The target is a response regulator from an unclassified Oceanicaulis, and the sequence used here may be just one domain of the protein. The binding site is mostly helical, with a hydrophobic strip flanked by charged side chains.

Target sequence: MTQSILFVEDDATDRMFLKLSLDDSNLDVEASYCEDGVQALEYLRSHEPPDLIVTDLSMPGMDGVELTQTLKSDESYCGIPVLMLSTSNNRSDVRRFYGKAGNAYIRKPDSPDGYQMVLSEISRFWFSVAESGA

Starting nanobody: EVQLVESGGGLVQTGGSLRLSCTASGSISRFRIMGWYRQVPGTQYELVAGITRRGSIDYEDSVKGRFTISRDNAKNTLYLQMNSLKPEDTGMYYCAGLPRGSYEYSWGQGTQVTVSS

Modelled complex:
């Protein structure tokens, strides 16, 4: 059964690394891409809910922590795991995210192989090990 | 080492079109990812358009709908079709890619695009 991930990432380079990593992998994942939190909410209203949401922190308009809070407050989406993928490892940012019921904060890798490893681990845990409300 | 050579830049009026070409010294199928980057004077390099070996594509937001990246494996050439050009598109355009088995991007020398009012 194909699993679905919504990526919320405003930077074209980072989106290309995600696409490259999925293309290079054997993961059976259907990925969708939004460029900010507002676009992500609009996407969710018009599509079947994804199995997993992976968001960046710093985005124009609605940032990743604001998006997380919005999703976790909504009965339709609160069961979907929300992961942060960010270059920031600032303790304040990490704590803000978990304080809004974020599910995992992950440091953004700096190489295509790093992205592939992260996506593999995310998929293994959230699709094979963890039970979600998605 | 794979060499990349850009061509097709020049001076064009607003609303005009250019097609950039990037020819590789070897097979372009050996690149895991290729793309076009640009540098506007006084700024850092930014990705304009990228394509993976398996054909996944993305664009920087300001060029979506106007620019098209494509490749021709038989000619070992990557293309950037640039339509509806604006003065803001003025800059040095570079072809770059990451070959299989390499940790470093290969970069071309760049081709200048100048869009006049």
């Amino acid at each position: 059964m194909t699993q679905s991930i919504l990526f919320v990432e405003d930077d074209a380079t980072d989106r290309m690394f995600l696409k490259l990593s999925l293309d290079d992998s054997n993961l059976d994942v259907e990925a969708s891409y939004c460029e900010d939190g507002v676009q992500a909410l609009e996407y969710l209203r018009s599509h079947e809910p994804p199995d997993l949401i992976v968001t960046d922190l710093s985005m124009p308009g609605m940032d990743g922590v604001e998006l997380t809070q919005t999703l976790k407050s909504d009965e339709s989406y609160c069961g979907i795991p929300v992961l942060m993928l960010s270059t920031s490892n600032n303790r304040s940012d990490v704590r803000r995210f978990y304080g809004k019921a974020g599910n995992a904060y992950i440091r953004k890798p700096d190489s295509p192989d790093g992205y592939q490893m992260v996506l593999s681990e995310i998929s293994r845990f959230w699709f094979s090990v963890a039970e979600s409300g998605a | 080492e794979v060499q990349l050579v850009e061509s097709g830049g020049g001076l064009v009026q607003t609303g005009g079109s250019l097609r950039l070409s990037c020819t590789a010294s070897g097979s372009i199928s050996r690149f895991r990812i290729m793309g076009w980057y640009r540098q506007v004077p006084g700024t850092q390099y930014e990705l304009v358009a990228g394509i993976t070996r398996r054909g996944s594509i993305d664009y920087e937001d300001s060029v979506k709908g106007r620019f098209t990246i494509s490749r021709d494996n038989a000619k070992n050439t990557l293309y950037l079709q640039m339509n509806s050009l604006k003065p803001e598109d003025t800059g040095m355009y570079y072809c770059a890619g990451l070959p299989r088995g390499s940790y470093e991007y290969s970069w071309g020398q760049g081709t200048q695009v100048t869009v006049s009012s």

Residues are numbered sequentially along each chain, without an antibody numbering scheme. All structures and outcomes here are computed predictions, so real binding may differ.

At the start, the binder's Ile33 and Leu47 cover the strip formed by target Ala12, Met16 and Leu20. CDR2 runs along target Arg15, Lys19 and Asp23, while Arg32 in CDR1 pairs with target Asp24 and Asp113. Each variant is compared with the parent sequence, the leading design at that point.

What does T52V do in CDR2? The variant outperforms the starting design in silico and becomes the parent sequence. Binder Thr52 rests against target Leu20 and hydrogen bonds to Asp23, whereas valine, with a methyl in place of the hydroxyl, nestles among Lys19, Leu20 and Asp23. Binder Ser56 also loses its hydrogen bond to Asp23, but the backbone of Arg54 gains one. A nonpolar side chain of the same size seems to seat the loop better.

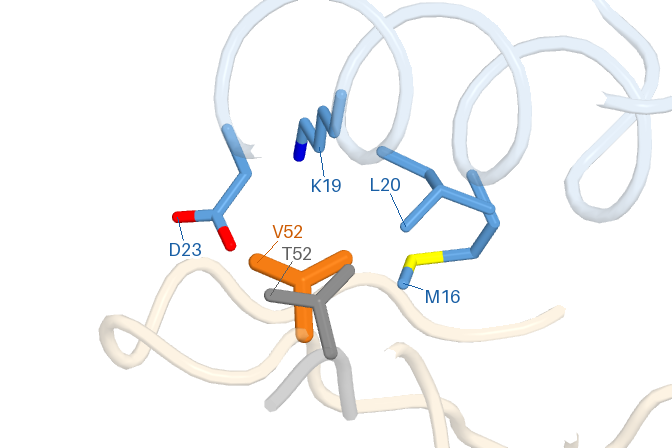
T52V beside target Met16, Lys19, Leu20 and Asp23, with the old side chain in gray, the new one in orange and target residues in blue. Throughout, dashed lines are the polar contacts of just the one model drawn; some don't hold up in repeat predictions, and the text doesn't count them.

How does Y103W fare in CDR3? It underperforms in silico and is dropped. Binder Tyr103 only grazes target Asp113, and the larger tryptophan ring leans on it more fully, while binder Arg32 loses its salt bridge to that aspartate. The ring may displace the arginine, though the contacts do not establish that as the cause.

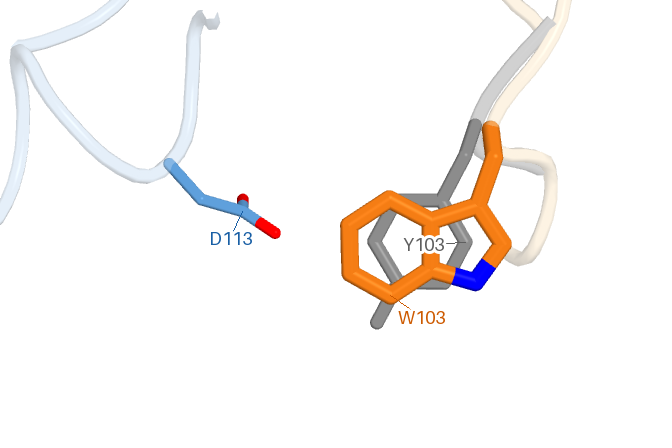
Y103W next to target Asp113.

What happens with D58E in CDR2? The variant underperforms by a wide margin in silico, and no reliable binding arrangement is predicted. Binder Asp58 lies against target Arg15 and Met16 and forms salt bridges with Arg15 and Lys19. Glutamate keeps the charge but adds a methylene, which suggests that reach matters here. Aspartate stays.

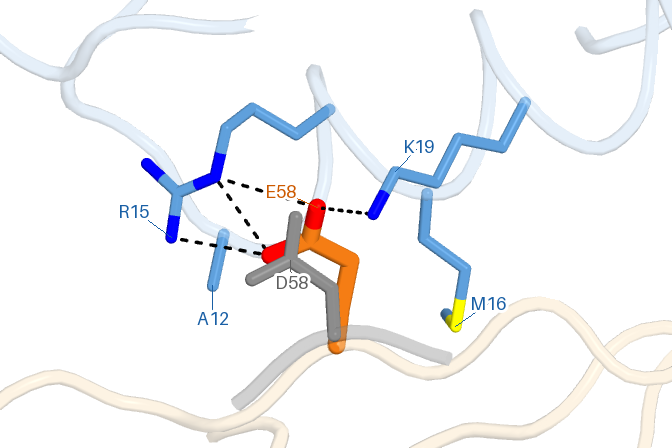
D58E with target Ala12, Arg15, Met16 and Lys19.

What is the effect of I33M in CDR1? Methionine outperforms isoleucine in silico and joins Val52 in the parent sequence. Binder Ile33 contacts target Met16 and Leu20, and the longer, flexible methionine reaches Phe17 as well, probably covering the hydrophobic strip more fully. Binder Tyr103 settles against target Asp113. Arg32 loses its salt bridge to Asp113 here too, so a design can evidently improve without it.

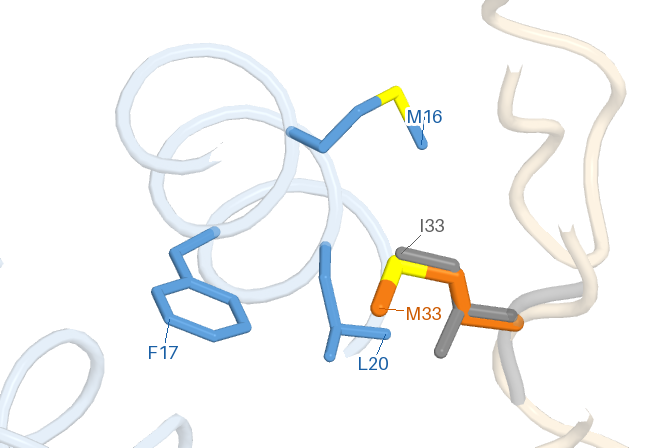
I33M with target Met16, Phe17 and Leu20.

And Y103W with Met33 in place? The variant performs about the same as the parent sequence in silico and is not adopted. Tyrosine already rests on target Asp113, and tryptophan extends the contact to Pro112 and Gln116. Covering more of this edge of the site brings no apparent benefit.

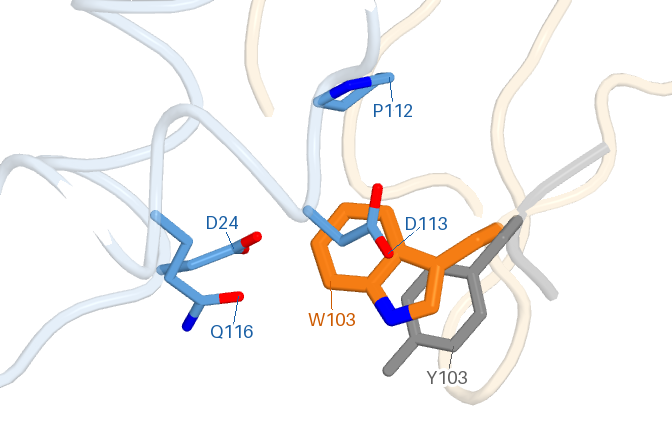
Y103W among target Asp24, Pro112, Asp113 and Gln116.

What about Y103L at the same position? Again the two designs are roughly level in silico, and tyrosine stays. Leucine makes only glancing contact with target Asp113, and binder Arg32 recovers its salt bridge to that residue. Either the changes offset each other or neither matters much.

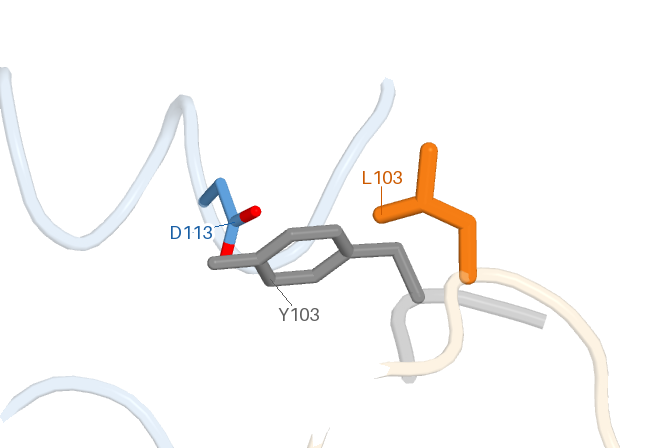
Y103L next to target Asp113.

How does V52L compare? It strongly underperforms in silico and is discarded. Leucine keeps valine's contacts with target Lys19 and Leu20 but trades Asp23 for Met16, and binder Leu47 picks up target Thr13. Binder Arg53 and Arg54 lose their backbone hydrogen bonds to Asp23, and Arg54 no longer lies against it. The extra bulk probably levers the tip of CDR2 away from the helix.

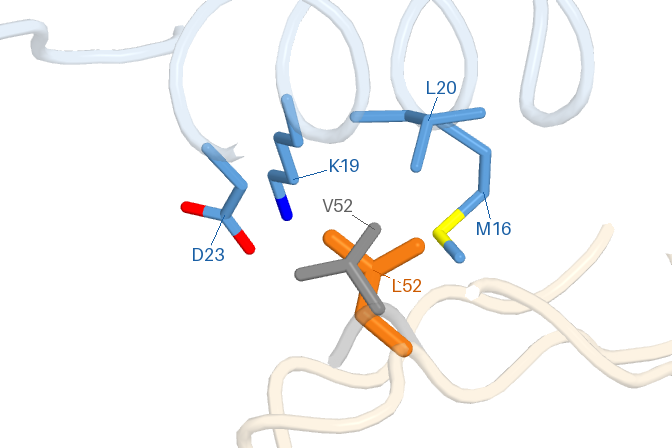
V52L with target Met16, Lys19, Leu20 and Asp23.

What does D58E do alongside Met33? It underperforms in silico, though this time a complex is predicted. Glutamate preserves aspartate's contacts with target Arg15, Met16 and Lys19, including the salt bridges. Binder Val52 shifts from Lys19 to Met16, while binder Asp61 and Arg32 gain salt bridges to target Arg15 and Asp113, respectively. The contacts do not readily explain the decline, although the longer side chain may nudge the loop out of place. Asp58 is retained.

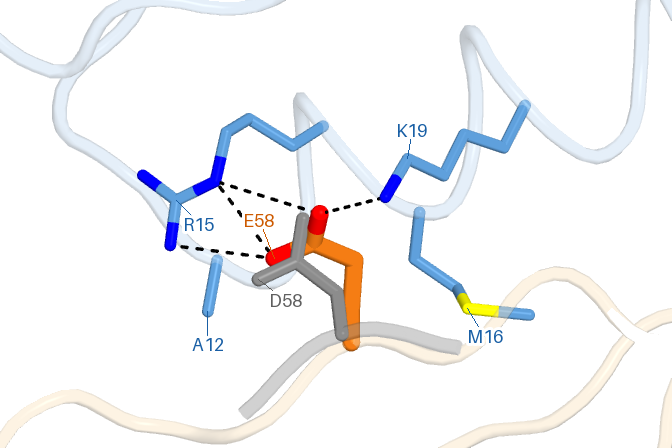
D58E in the Met33 background, with target Ala12, Arg15, Met16 and Lys19.

What comes of I51S + Y59I in CDR2? The pair greatly underperforms in silico, yields no dependable model of the complex and is left behind. In the parent sequence, binder Ile51 only brushes target Met16, and Tyr59 hydrogen bonds to Arg15 through its backbone. Both side chains may support the nanobody's own structure, but the effects of the two substitutions cannot be separated.

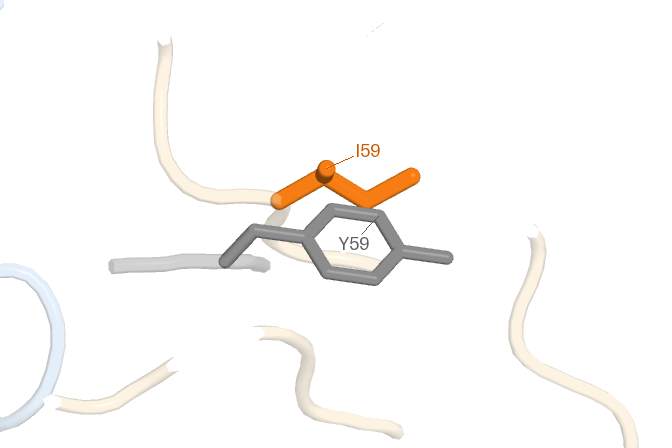
Y59I, with no target residue close enough to be drawn.

What does R54G do at the tip of CDR2? It is on a par with the parent sequence in silico and is not kept. Glycine gives up the arginine's side-chain contact with target Asp23 but retains the backbone hydrogen bond, while neighboring Arg53 loses its own. Position 54 appears to contribute mainly through its backbone.

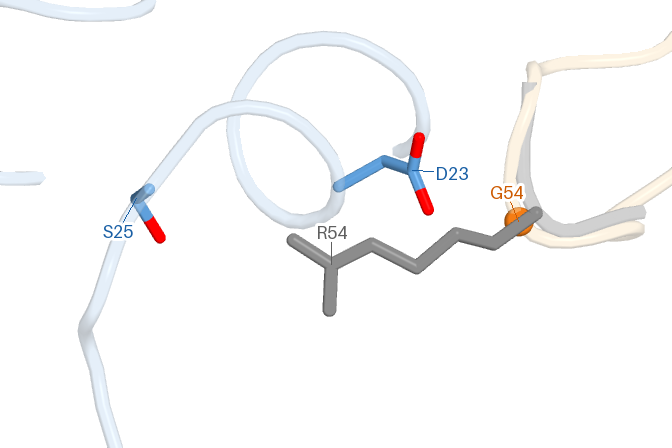
R54G near target Asp23 and Ser25.

How does the reversion V52T turn out? Threonine underperforms valine in silico, so Val52 remains. The hydrogen bonds from binder Thr52 and Ser56 to target Asp23 return, as does the salt bridge from binder Arg32 to Asp113. However, position 52 loses its contact with Lys19, and the backbones of Arg53 and Arg54 let go of Asp23. Nonpolar packing combined with a backbone grip on Asp23 again looks like the preferred arrangement.

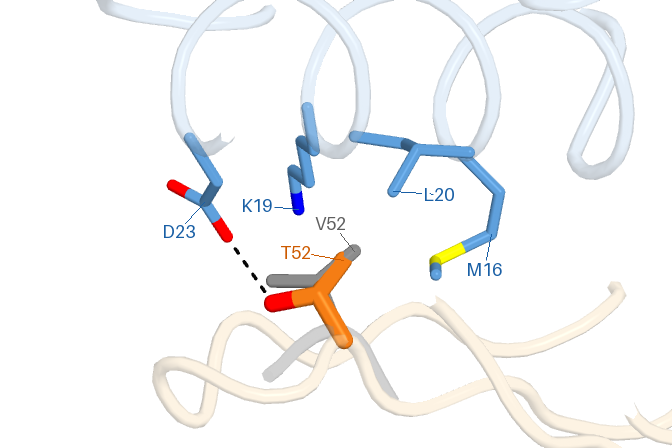
V52T with target Met16, Lys19, Leu20 and Asp23.

What about R54K? It makes little difference in silico, and arginine stays. Lysine keeps the backbone hydrogen bond and side-chain contact with target Asp23, and adds a hydrogen bond to that residue's backbone. Together with the glycine result, this suggests that the side chain at position 54 matters little.

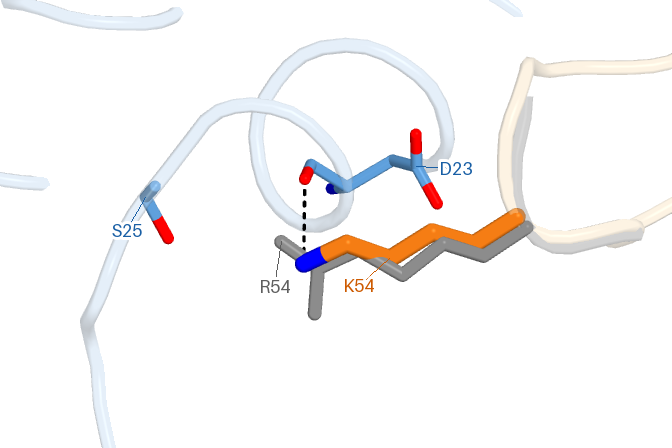
R54K near target Asp23 and Ser25.

What follows from R32P in CDR1? The variant underperforms heavily in silico and is set aside. Binder Arg32 forms a salt bridge with target Asp24, whereas proline only skims Leu20, Asp23 and Asp24. Binder Arg53 also loses its backbone hydrogen bond to Asp23. Proline restricts the backbone and lacks an amide hydrogen, so it may distort the loop right beside Met33.

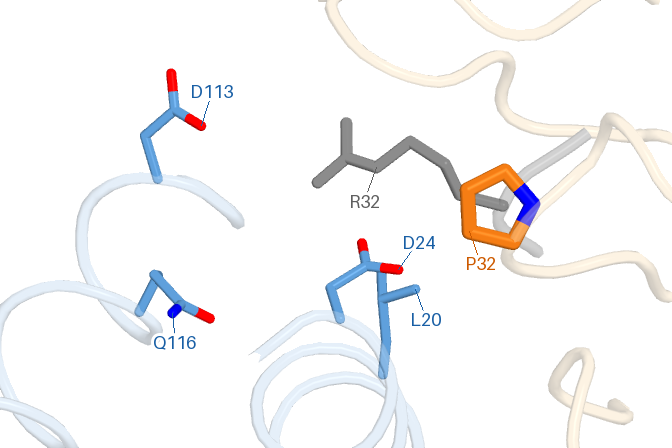
R32P with target Leu20, Asp24, Asp113 and Gln116.

And R32P + D58Y together? This variant also underperforms severely in silico, with no trustworthy placement on the target, and is dropped. It removes the charges that pair binder Arg32 with target Asp24 and binder Asp58 with target Arg15 and Lys19. Proline alone is already very costly, so the share due to tyrosine is unknown.

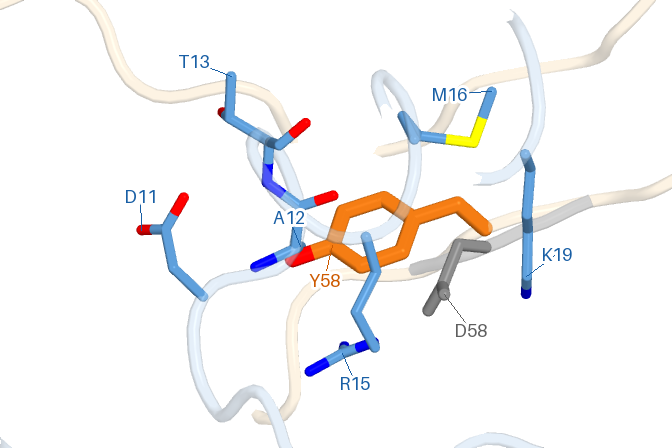
D58Y, with the variant laid onto the earlier design's pose, near target Asp11, Ala12, Thr13, Arg15, Met16 and Lys19.

How does G50F + L98Q, spanning CDR2 and CDR3, perform? It underperforms the parent sequence by far in silico and is not carried forward. Binder Gly50 has only slight contact with target Met16, while phenylalanine presses against Met16 and Lys19. Binder Val52 and Ser56 lose their contacts with Lys19, and Asp58 loses Met16, although Arg32 gains Leu20. At position 98, leucine's contact with target Pro112 gives way to a faint one between glutamine and Leu20. The ring may wedge CDR2 off the helix, but the polar glutamine could also contribute.

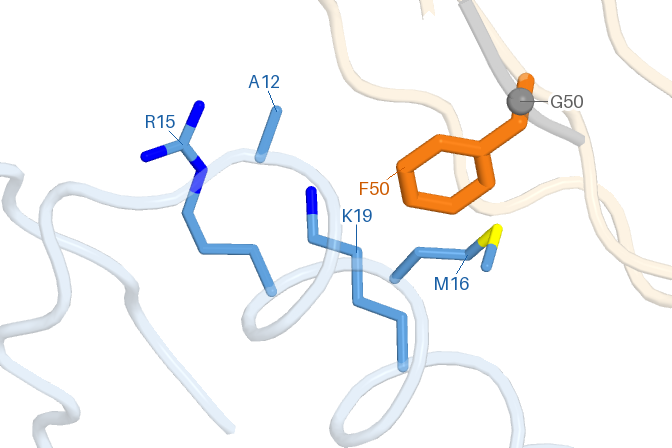
G50F with target Ala12, Arg15, Met16 and Lys19.

What does I57L + L98I bring in the same two loops? The variant outperforms the parent sequence in silico, and both substitutions are carried forward. Binder Leu57 keeps the backbone hydrogen bond that isoleucine makes to target Lys19. Ile98 only lightly touches target Leu20 and Pro112, where leucine sits firmly against Pro112. These contacts do not explain the gain, and neither substitution can be credited alone.

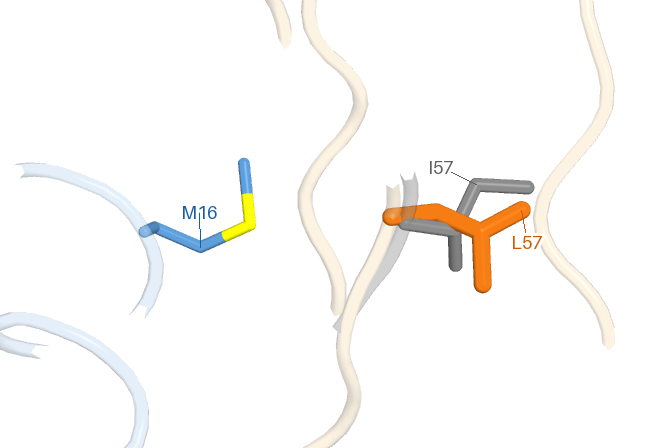
I57L near target Met16.

What is the result of G50H + Y59V in CDR2? The pair underperforms sharply in silico, gives no credible docked structure and is discarded. Histidine adds bulk where binder Gly50 lies close to target Met16, and valine replaces the tyrosine whose backbone bonds to Arg15. Crowding at position 50 would fit the phenylalanine variant too, and loss of Tyr59 would fit the isoleucine variant, but neither position is tested alone.

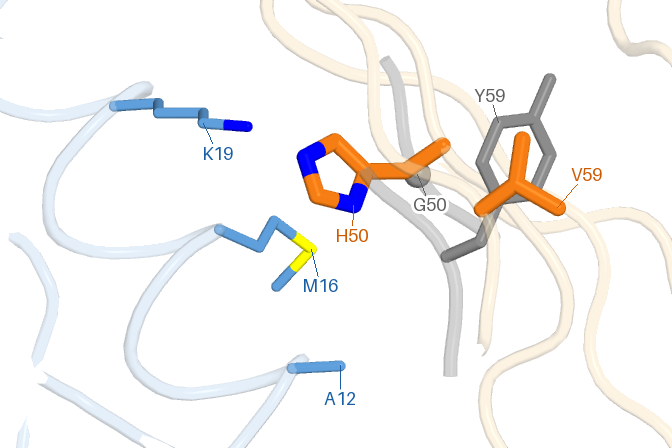
G50H + Y59V with target Ala12, Met16 and Lys19.

How does R32I fare in CDR1? It roughly matches the parent sequence in silico, and Arg32 is retained. Isoleucine exchanges the salt bridge to target Asp24 for packing against Leu20 and Asp24. CDR3 appears to compensate: binder Arg100 forms a salt bridge with Asp24, and Tyr103 hydrogen bonds to it and contacts Pro112. Losing the charge is therefore unlikely to be the whole reason for proline's result.

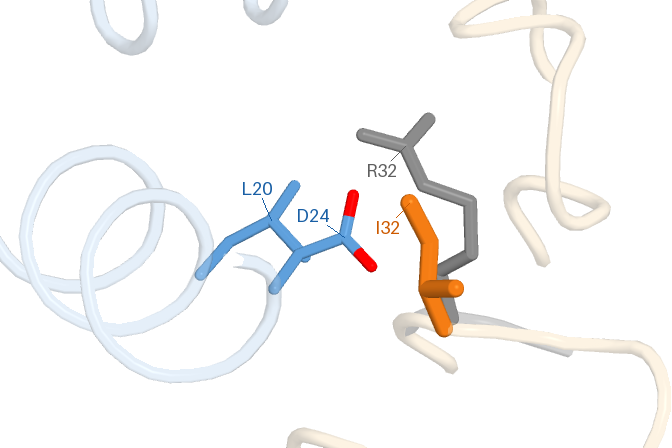
R32I with target Leu20 and Asp24.

The best design overall carries I33M + T52V + I57L + L98I. It far outperforms the starting nanobody in silico, and its interface is predicted with confidence.

Final sequence: EVQLVESGGGLVQTGGSLRLSCTASGSISRFRMMGWYRQVPGTQYELVAGIVRRGSLDYEDSVKGRFTISRDNAKNTLYLQMNSLKPEDTGMYYCAGIPRGSYEYSWGQGTQVTVSS

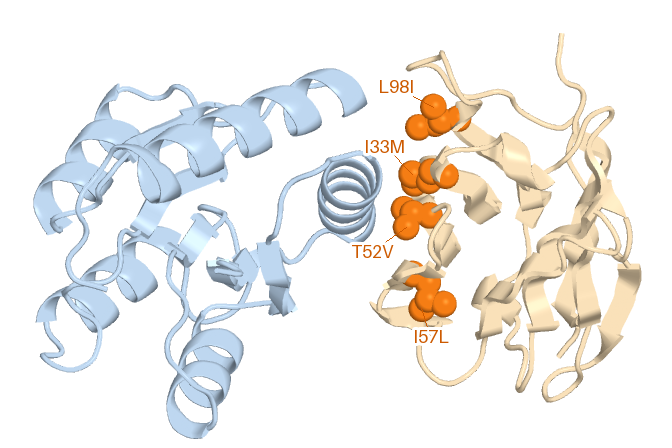
The whole final complex, with the target in pale blue, the binder in pale orange and the side chains that differ from the start as orange spheres.

For this target, the predictions favor nonpolar cover over the helical strip. Methionine at binder position 33 reaches target Met16, Phe17 and Leu20, while framework Leu47 covers Ala12 and Met16. Position 52 does best with valine, small and nonpolar, as threonine is less favorable and leucine much less so. Leu57 and Ile98 are favored as a pair, for reasons that remain unclear.

Around the strip, the favored designs hold the target through CDR2 backbone hydrogen bonds, from position 54 to Asp23, 57 to Lys19 and 59 to Arg15. A short acidic side chain at binder position 58 pairs with target Arg15 and Lys19, and framework Lys64 pairs with target Glu35. Binder positions 54 and 103 allow some variety, although tryptophan at 103 is at best neutral, and position 32 accepts arginine or isoleucine.

The predictions argue against proline at 32, leucine at 52 and glutamate at 58. Bulky residues at 50 and replacements for Tyr59 also call for caution, though that evidence comes only from paired substitutions.